# Side-chain replacements in a minibinder against TraJ

The target was the conjugal transfer protein TraJ from Enterobacterales.

Target sequence: MVIIDPIRMEILHKVFPEVNDAQVEVFTLFAFGMTVREISDYRNTKPQAVYKTLKELCTQYGAPSNEALKTLYITRLALHSFLDLRIELLPEL

Starting minibinder: SNTAKIRILAMGDNHLKSRVEVTDDDGDVYTFTMKVTIEREDGRRIVDIVFRKDADSDDFKFSEERIERFVKLFNDLGIVVIVEIIDDDDD

The predicted pose of the binder on its target:
Amino acid sequence: MVIIDPIRMEILHKVFPEVNDAQVEVFTLFAFGMTVREISDYRNTKPQAVYKTLKELCTQYGAPSNEALKTLYITRLALHSFLDLRIELLPEL
Amino acid sequence: SNTAKIRILAMGDNHLKSRVEVTDDDGDVYTFTMKVTIEREDGRRIVDIVFRKDADSDDFKFSEERIERFVKLFNDLGIVVIVEIIDDDDD
């Protein structure tokens, strides 16, 4: 795993313009099913750094849990892929 | 290209339901509901994606080619993706 090359990083920043390279890499790996330990090993960081990044992502996107990030990631990625469009995240009611 | 606005209607650990508003280059607006559900089964992930077009948006077309590429990308990662597009009451 996985599909993180420079061209795909550029596409991912269009899908997730709110986050930096480290955040979008962790987000992608987590959404594709990697555990926190696997992500930390891949990135050569401590698991605490991965948990911190996941917390930042939850705050950024209003997710109630780390697991909820996975469906949010897939939702945005699918919309960009299927519709070739830009996405604005509207405030929840 | 199109632009879109998304509003989250429900969010949980394994599902997200959202309202999507797409504006094309001509300024025409299309609306639909999108639901993503993730299930796990024997170490496999199954992702279910359902779009339901509003009645006045049945002219909007999703790209079959882009959907196929998305499904293949995830299949290569061992993730089963099922996509369904529902047209409400159109001809």

Every structure and effect described here was predicted, and none was measured.

## The binder's sheet and an adjoining loop

The first variant carried V36→M on the binder's third strand, where valine lay against target T71, I74 and T75. It was predicted to bind far more weakly than the starting design, which remained the current lead. Methionine reached the same residues, but neighbouring binder I38 lost target K70 and I74, suggesting that the longer side chain crowded this patch.

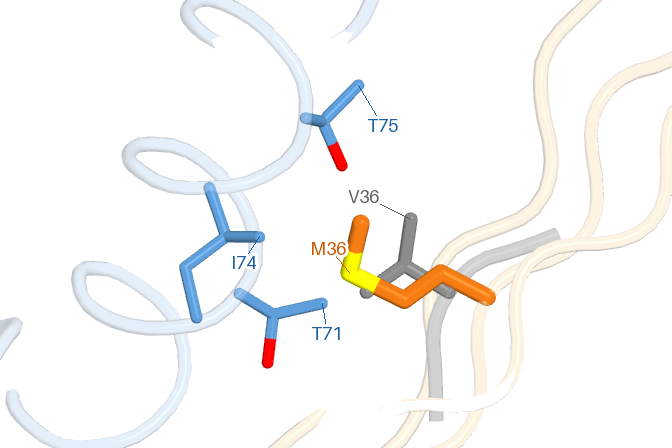
V36→M beside target T71, I74 and T75, with the old side chain gray, the new one orange and target residues blue. Here and below, any dashes link polar atoms that lie close in one sampled model; the text follows the consensus of the predictions, so the two can differ.

N14→G removed a binder loop side chain that only grazed target T71. Predicted binding was essentially unchanged, and the replacement was not kept. Glycine brushed target E67 and T71, so the asparagine had probably contributed little.

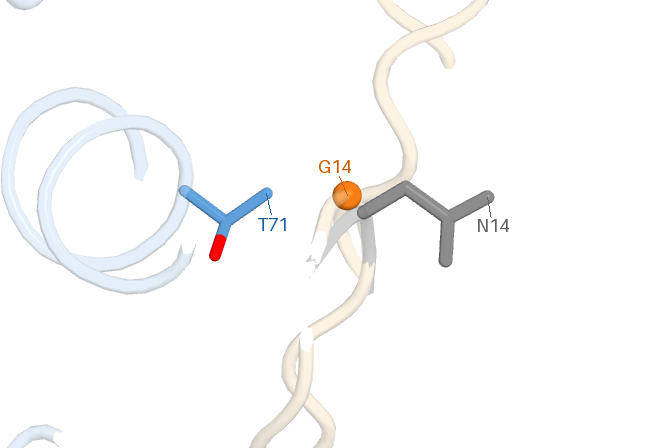
N14→G near target T71.

## The binder's helix and nearby hydrophobic positions

In V20→W/R45→L/F70→W/L77→M, two replacements fell in the sheet, where valine touched target L79 and arginine hydrogen-bonded to the target A31 backbone, near K70. The others fell in the helix, where phenylalanine met target L77, A78 and F82, and leucine met target M1 and F32. This variant was predicted to bind much more weakly than the current lead. Both tryptophans found additional partners, but binder N2 lost its backbone hydrogen bond to target R86. Added bulk may have shifted the binder, though no single replacement could be blamed.

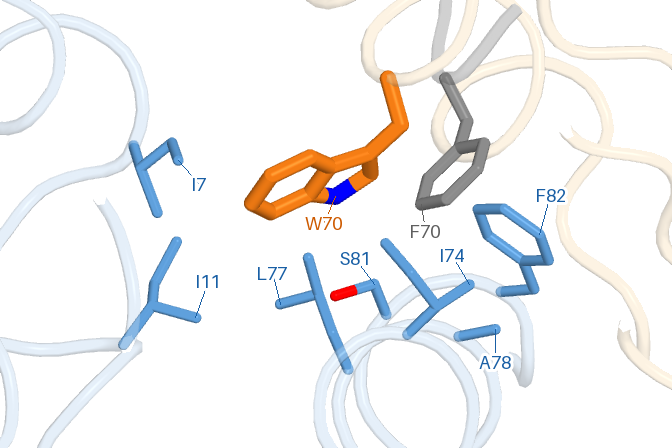
F70→W among target I7, I11, I74, L77, A78, S81 and F82.

A4→M/M34→K/R66→I/I67→L also spanned sheet and helix. The alanine had touched target L85, the methionine target T75 and L79, and the isoleucine target F82; the arginine had engaged target S81 and F82 and formed a salt bridge with D84. The combination was predicted to bind far more weakly, and its placement on TraJ was too uncertain to read contacts from. Burying lysine's charge near target L79 was one possible cause among several.

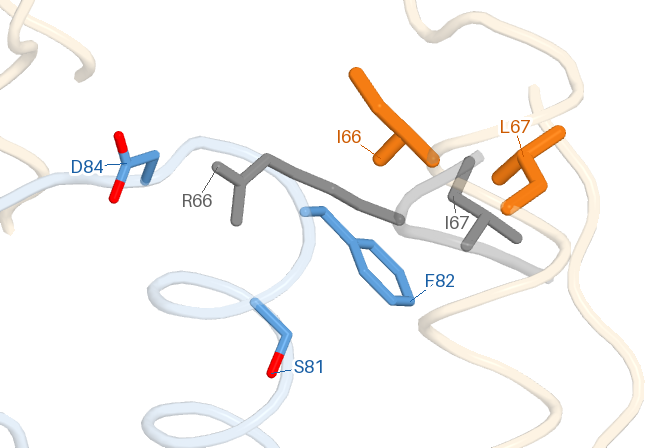
R66→I/I67→L laid onto the earlier design's pose, beside target S81, F82 and D84.

F62→W enlarged a binder loop residue resting on target L83. The variant was predicted to bind about as tightly as the current lead and was set aside. Tryptophan still met L83, its larger ring apparently finding nothing more to grip.

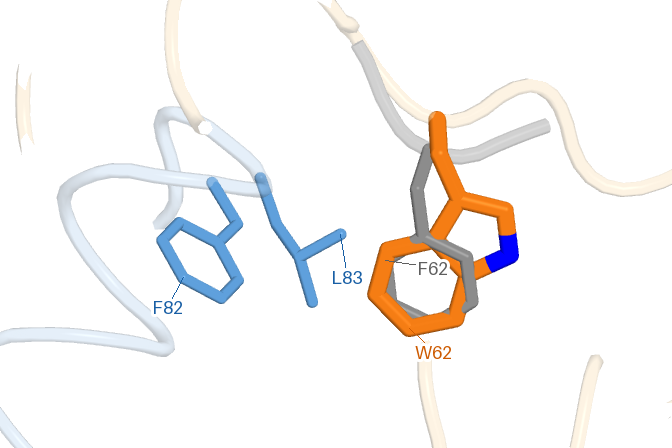
F62→W with target F82 and L83.

On the binder's fourth strand, F51→Q exchanged a ring that contacted target F82 for an amide. Far weaker binding was predicted. Glutamine made no lasting target contact, binder M34 lost target T75, and binder R66 lost its hydrogen bond to target S81. The target's F82 probably needed a nonpolar partner here.

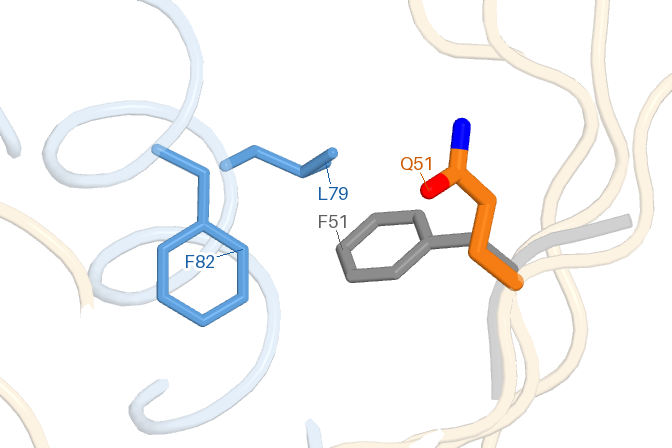
F51→Q near target L79 and F82.

L77→Y changed the binder helix residue that touched target M1 and F32. This variant was predicted to bind more tightly and became the current lead. Tyrosine gave up M1 but kept target F32, which binder L73 now touched as well. Fuller enclosure of that target ring was a plausible source of the gain.

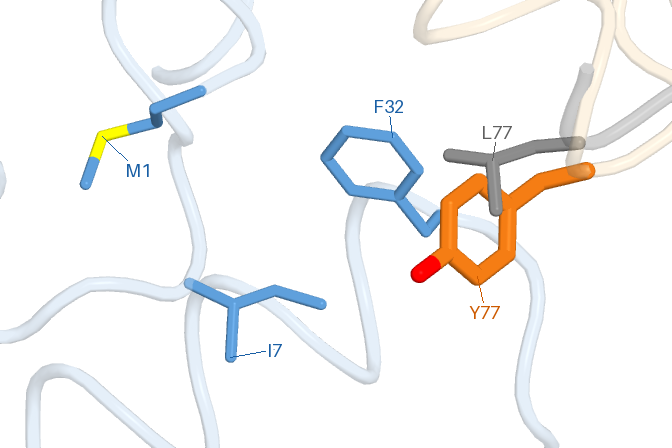
L77→Y beside target M1, I7 and F32.

With Y77 carried forward, V20→T/V36→L/F51→R/R66→K altered the binder's contacts with, respectively, target L79, the T71/I74/T75 patch, F82, and S81/F82/D84. It was predicted to bind much more weakly than the current lead. Binder K66 formed a salt bridge with target D84, but R51 had no stable partner, T20 made only glancing contacts, and binder I38 and V47 both lost target I74. Eroded hydrophobic packing was the likely cost, consistent with the earlier glutamine at position 51.

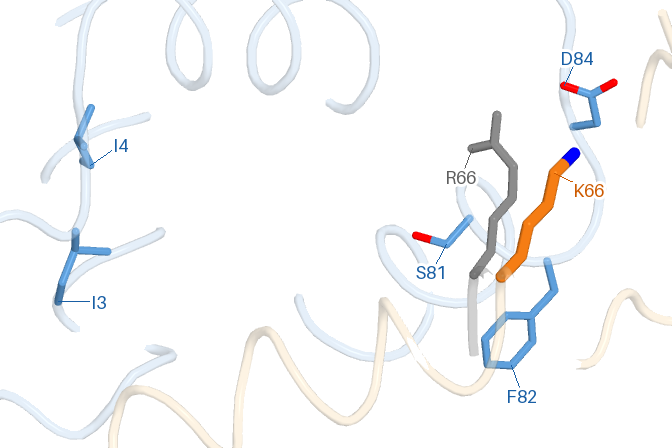
R66→K, one of the four replacements, with target I3, I4, S81, F82 and D84.

## The first strand and the loop beyond it

M11→Q replaced a binder methionine lying across target A63, P64, A68 and L72. Predicted binding hardly moved, and the current lead stood. Glutamine retained only P64, so the methionine's broader contact seemed to be worth little.

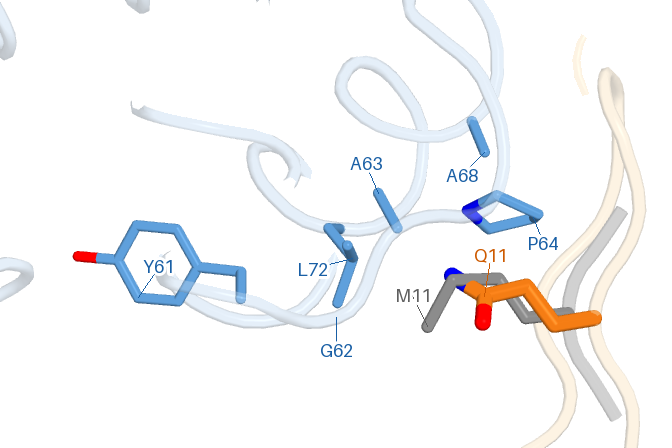
M11→Q beside target Y61, G62, A63, P64, A68 and L72.

D13→N neutralized a binder loop aspartate that hydrogen-bonded to target S65 and leaned on E67. The variant was predicted to bind neither more tightly nor more weakly, and was not adopted. Asparagine preserved both interactions, suggesting that the charge mattered little, even beside a glutamate.

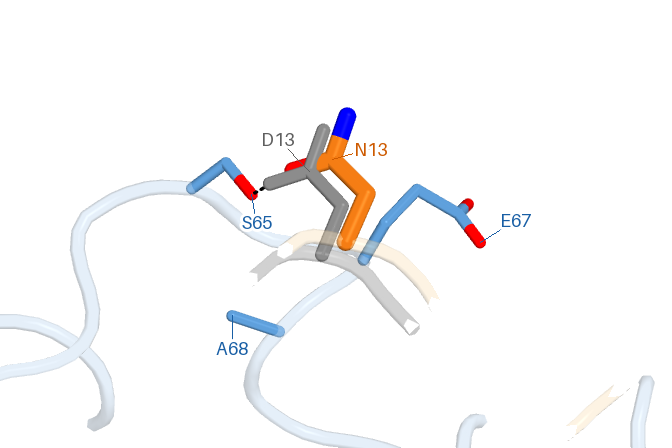
D13→N with target S65, E67 and A68.

L9→Y altered a first-strand binder residue with no consistent target contact. It was predicted to bind more weakly. Tyrosine found no partner either, while contacts shifted elsewhere: binder V36 lost target I74, for instance, and binder R45 gained a hydrogen bond to target A31. These mixed changes did not clearly explain the result.

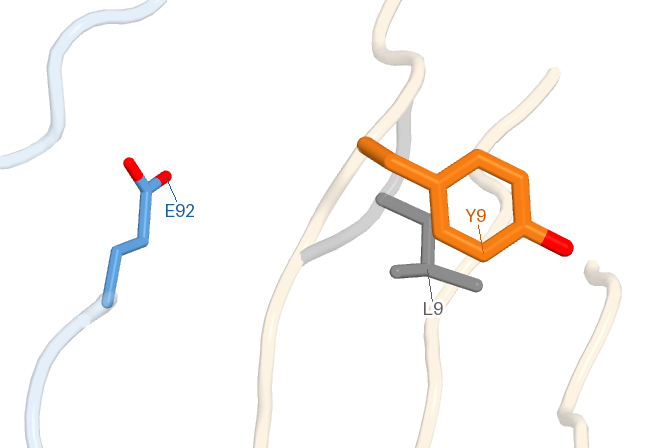
L9→Y near target E92.

## Across the helix and sheet

R66→K was then made alone, replacing the binder helix arginine that hydrogen-bonded to the target S81 backbone and lay against S81, F82 and D84. Binding was predicted to stay about level, so arginine remained. Lysine kept only the packing against S81. The arginine's other contacts therefore looked dispensable, making this replacement an unlikely sole cause of the earlier combination's loss.

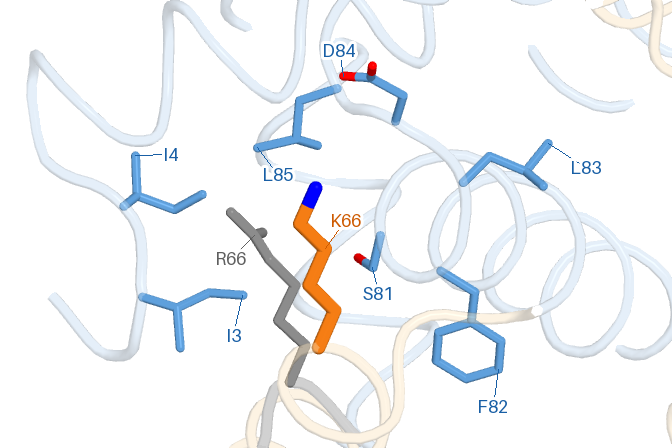
R66→K among target I3, I4, S81, F82, L83, D84 and L85.

M11→Q/M34→I/R45→M/F51→L ranged across the sheet. Binder M11 had covered the patch around target P64, binder M34 had touched target T75 and L79, binder R45 had sat near the similarly charged target K70, and binder F51 had met target F82. The variant was predicted to bind more tightly, and all four replacements passed into the current lead.

Isoleucine and leucine preserved their predecessors' contacts, glutamine kept target P64, and methionine skimmed target A31, F32, G33 and I74. Removing a positive charge may have helped, although binder R40 now approached target K70; a better aliphatic fit was also possible. M11→Q had been neutral alone, and the other three were never separated.

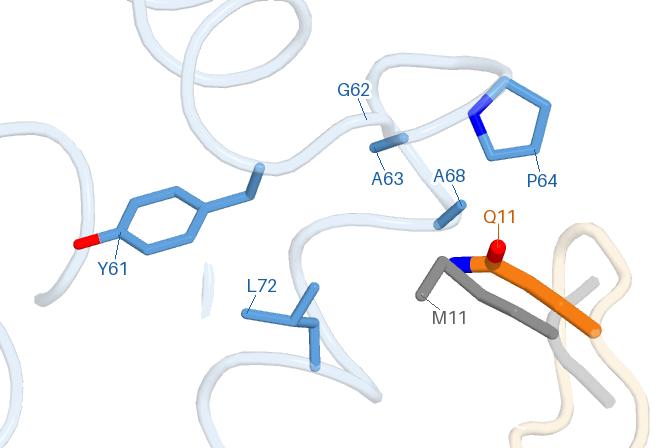
M11→Q in the combined variant, with target Y61, G62, A63, P64, A68 and L72.

D76→E lengthened an acidic residue on the binder's helix that had no regular contact with TraJ. The prediction showed no appreciable change in binding, and aspartate stayed. Glutamate likewise remained clear of the target, presumably the reason it made no difference.

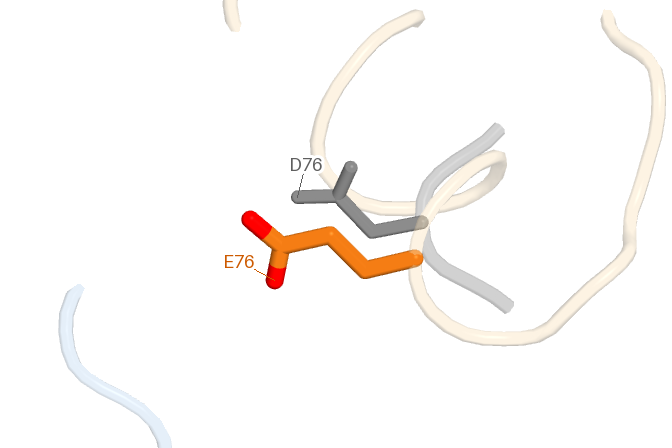
D76→E, with no target residue close enough to draw.

On the binder's third strand, D28→N removed a charge from another residue without a target partner. This variant was predicted to bind much like the current lead and was not retained. Asparagine stayed off the interface, and a new contact between binder L73 and target I7 brought no evident benefit.

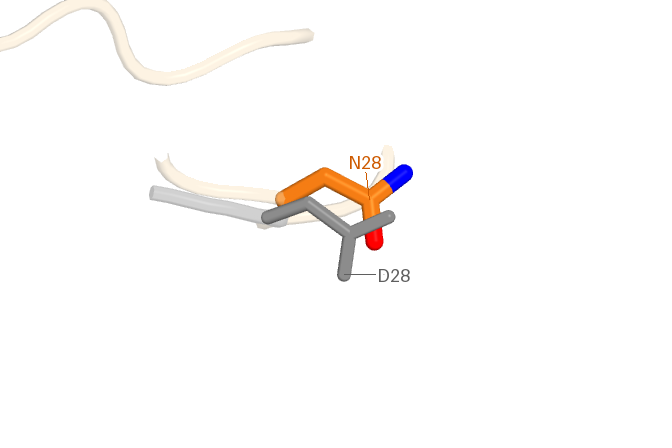
D28→N, with no target residue within drawing range.

S1→T/H15→Y/I34→Q/I79→W changed the binder's N-terminus and three strands. The serine had contacted target R86, the histidine had grazed target T71, and the isoleucines had rested on target T75/L79 and F32, respectively. The variant was predicted to bind far more weakly and was dropped. Binder T1 and Y15 made only faint contacts, as did Q34 with target T75, A78 and L79. Binder W79 reached target F32 and I74, which lost their contacts with binder L73 and V47. Either polarity at position 34 or crowding by tryptophan could have been responsible.

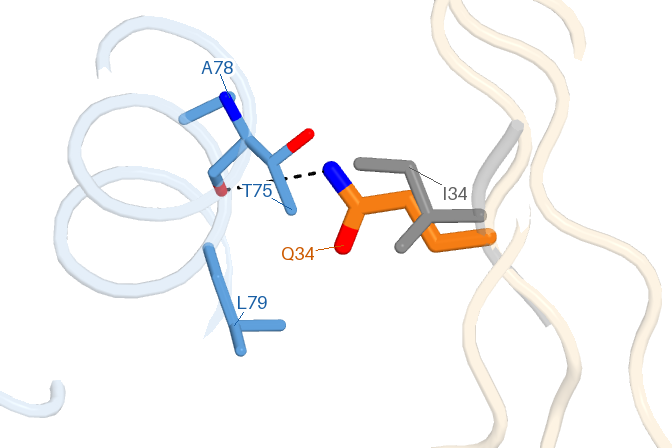
I34→Q beside target T75, A78 and L79.

## The interface as a whole

The best design carried M11→Q/M34→I/R45→M/F51→L/L77→Y. It was predicted to bind more tightly than the starting minibinder, with a confidently modelled interface.

Final sequence: SNTAKIRILAQGDNHLKSRVEVTDDDGDVYTFTIKVTIEREDGRMIVDIVLRKDADSDDFKFSEERIERFVKLFNDYGIVVIVEIIDDDDD

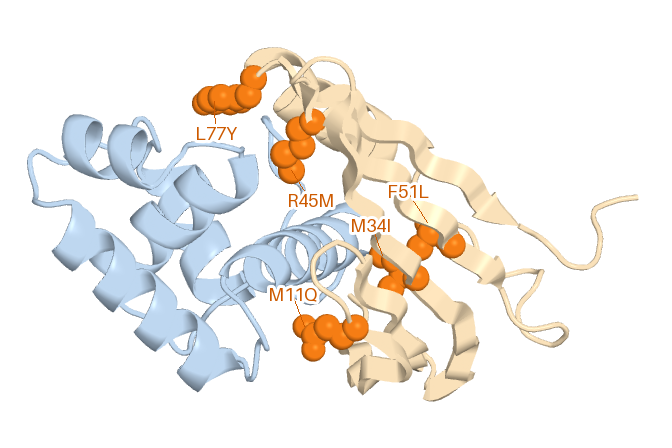
The final complex, with TraJ pale blue, the binder pale orange and side chains differing from the start as orange spheres.

The predictions favored a close-fitting hydrophobic surface along the target's T71 to L83 stretch. Binder L16, V20, I34, V36, I38 and V47 supplied aliphatic side chains against target T71, I74, T75 and L79, while binder I49, L51, I67, F70 and V83 surrounded target F82. Position 51 accommodated phenylalanine or, in combination, leucine. A second cluster, binder L73, F74, Y77 and I79, enclosed target F32, and tyrosine at 77 gave the only gain traceable to one replacement.

At the rim, the predictions tolerated modest changes at binder positions 11, 13, 14, 62 and 66. They disfavored methionine at 36, glutamine at 51 and, less strongly, tyrosine at 9. Polar residues at 34 and tryptophans at 20, 70 or 79 also looked risky, though they appeared only in combinations. Overall, the models favored keeping the centre nonpolar without overfilling it.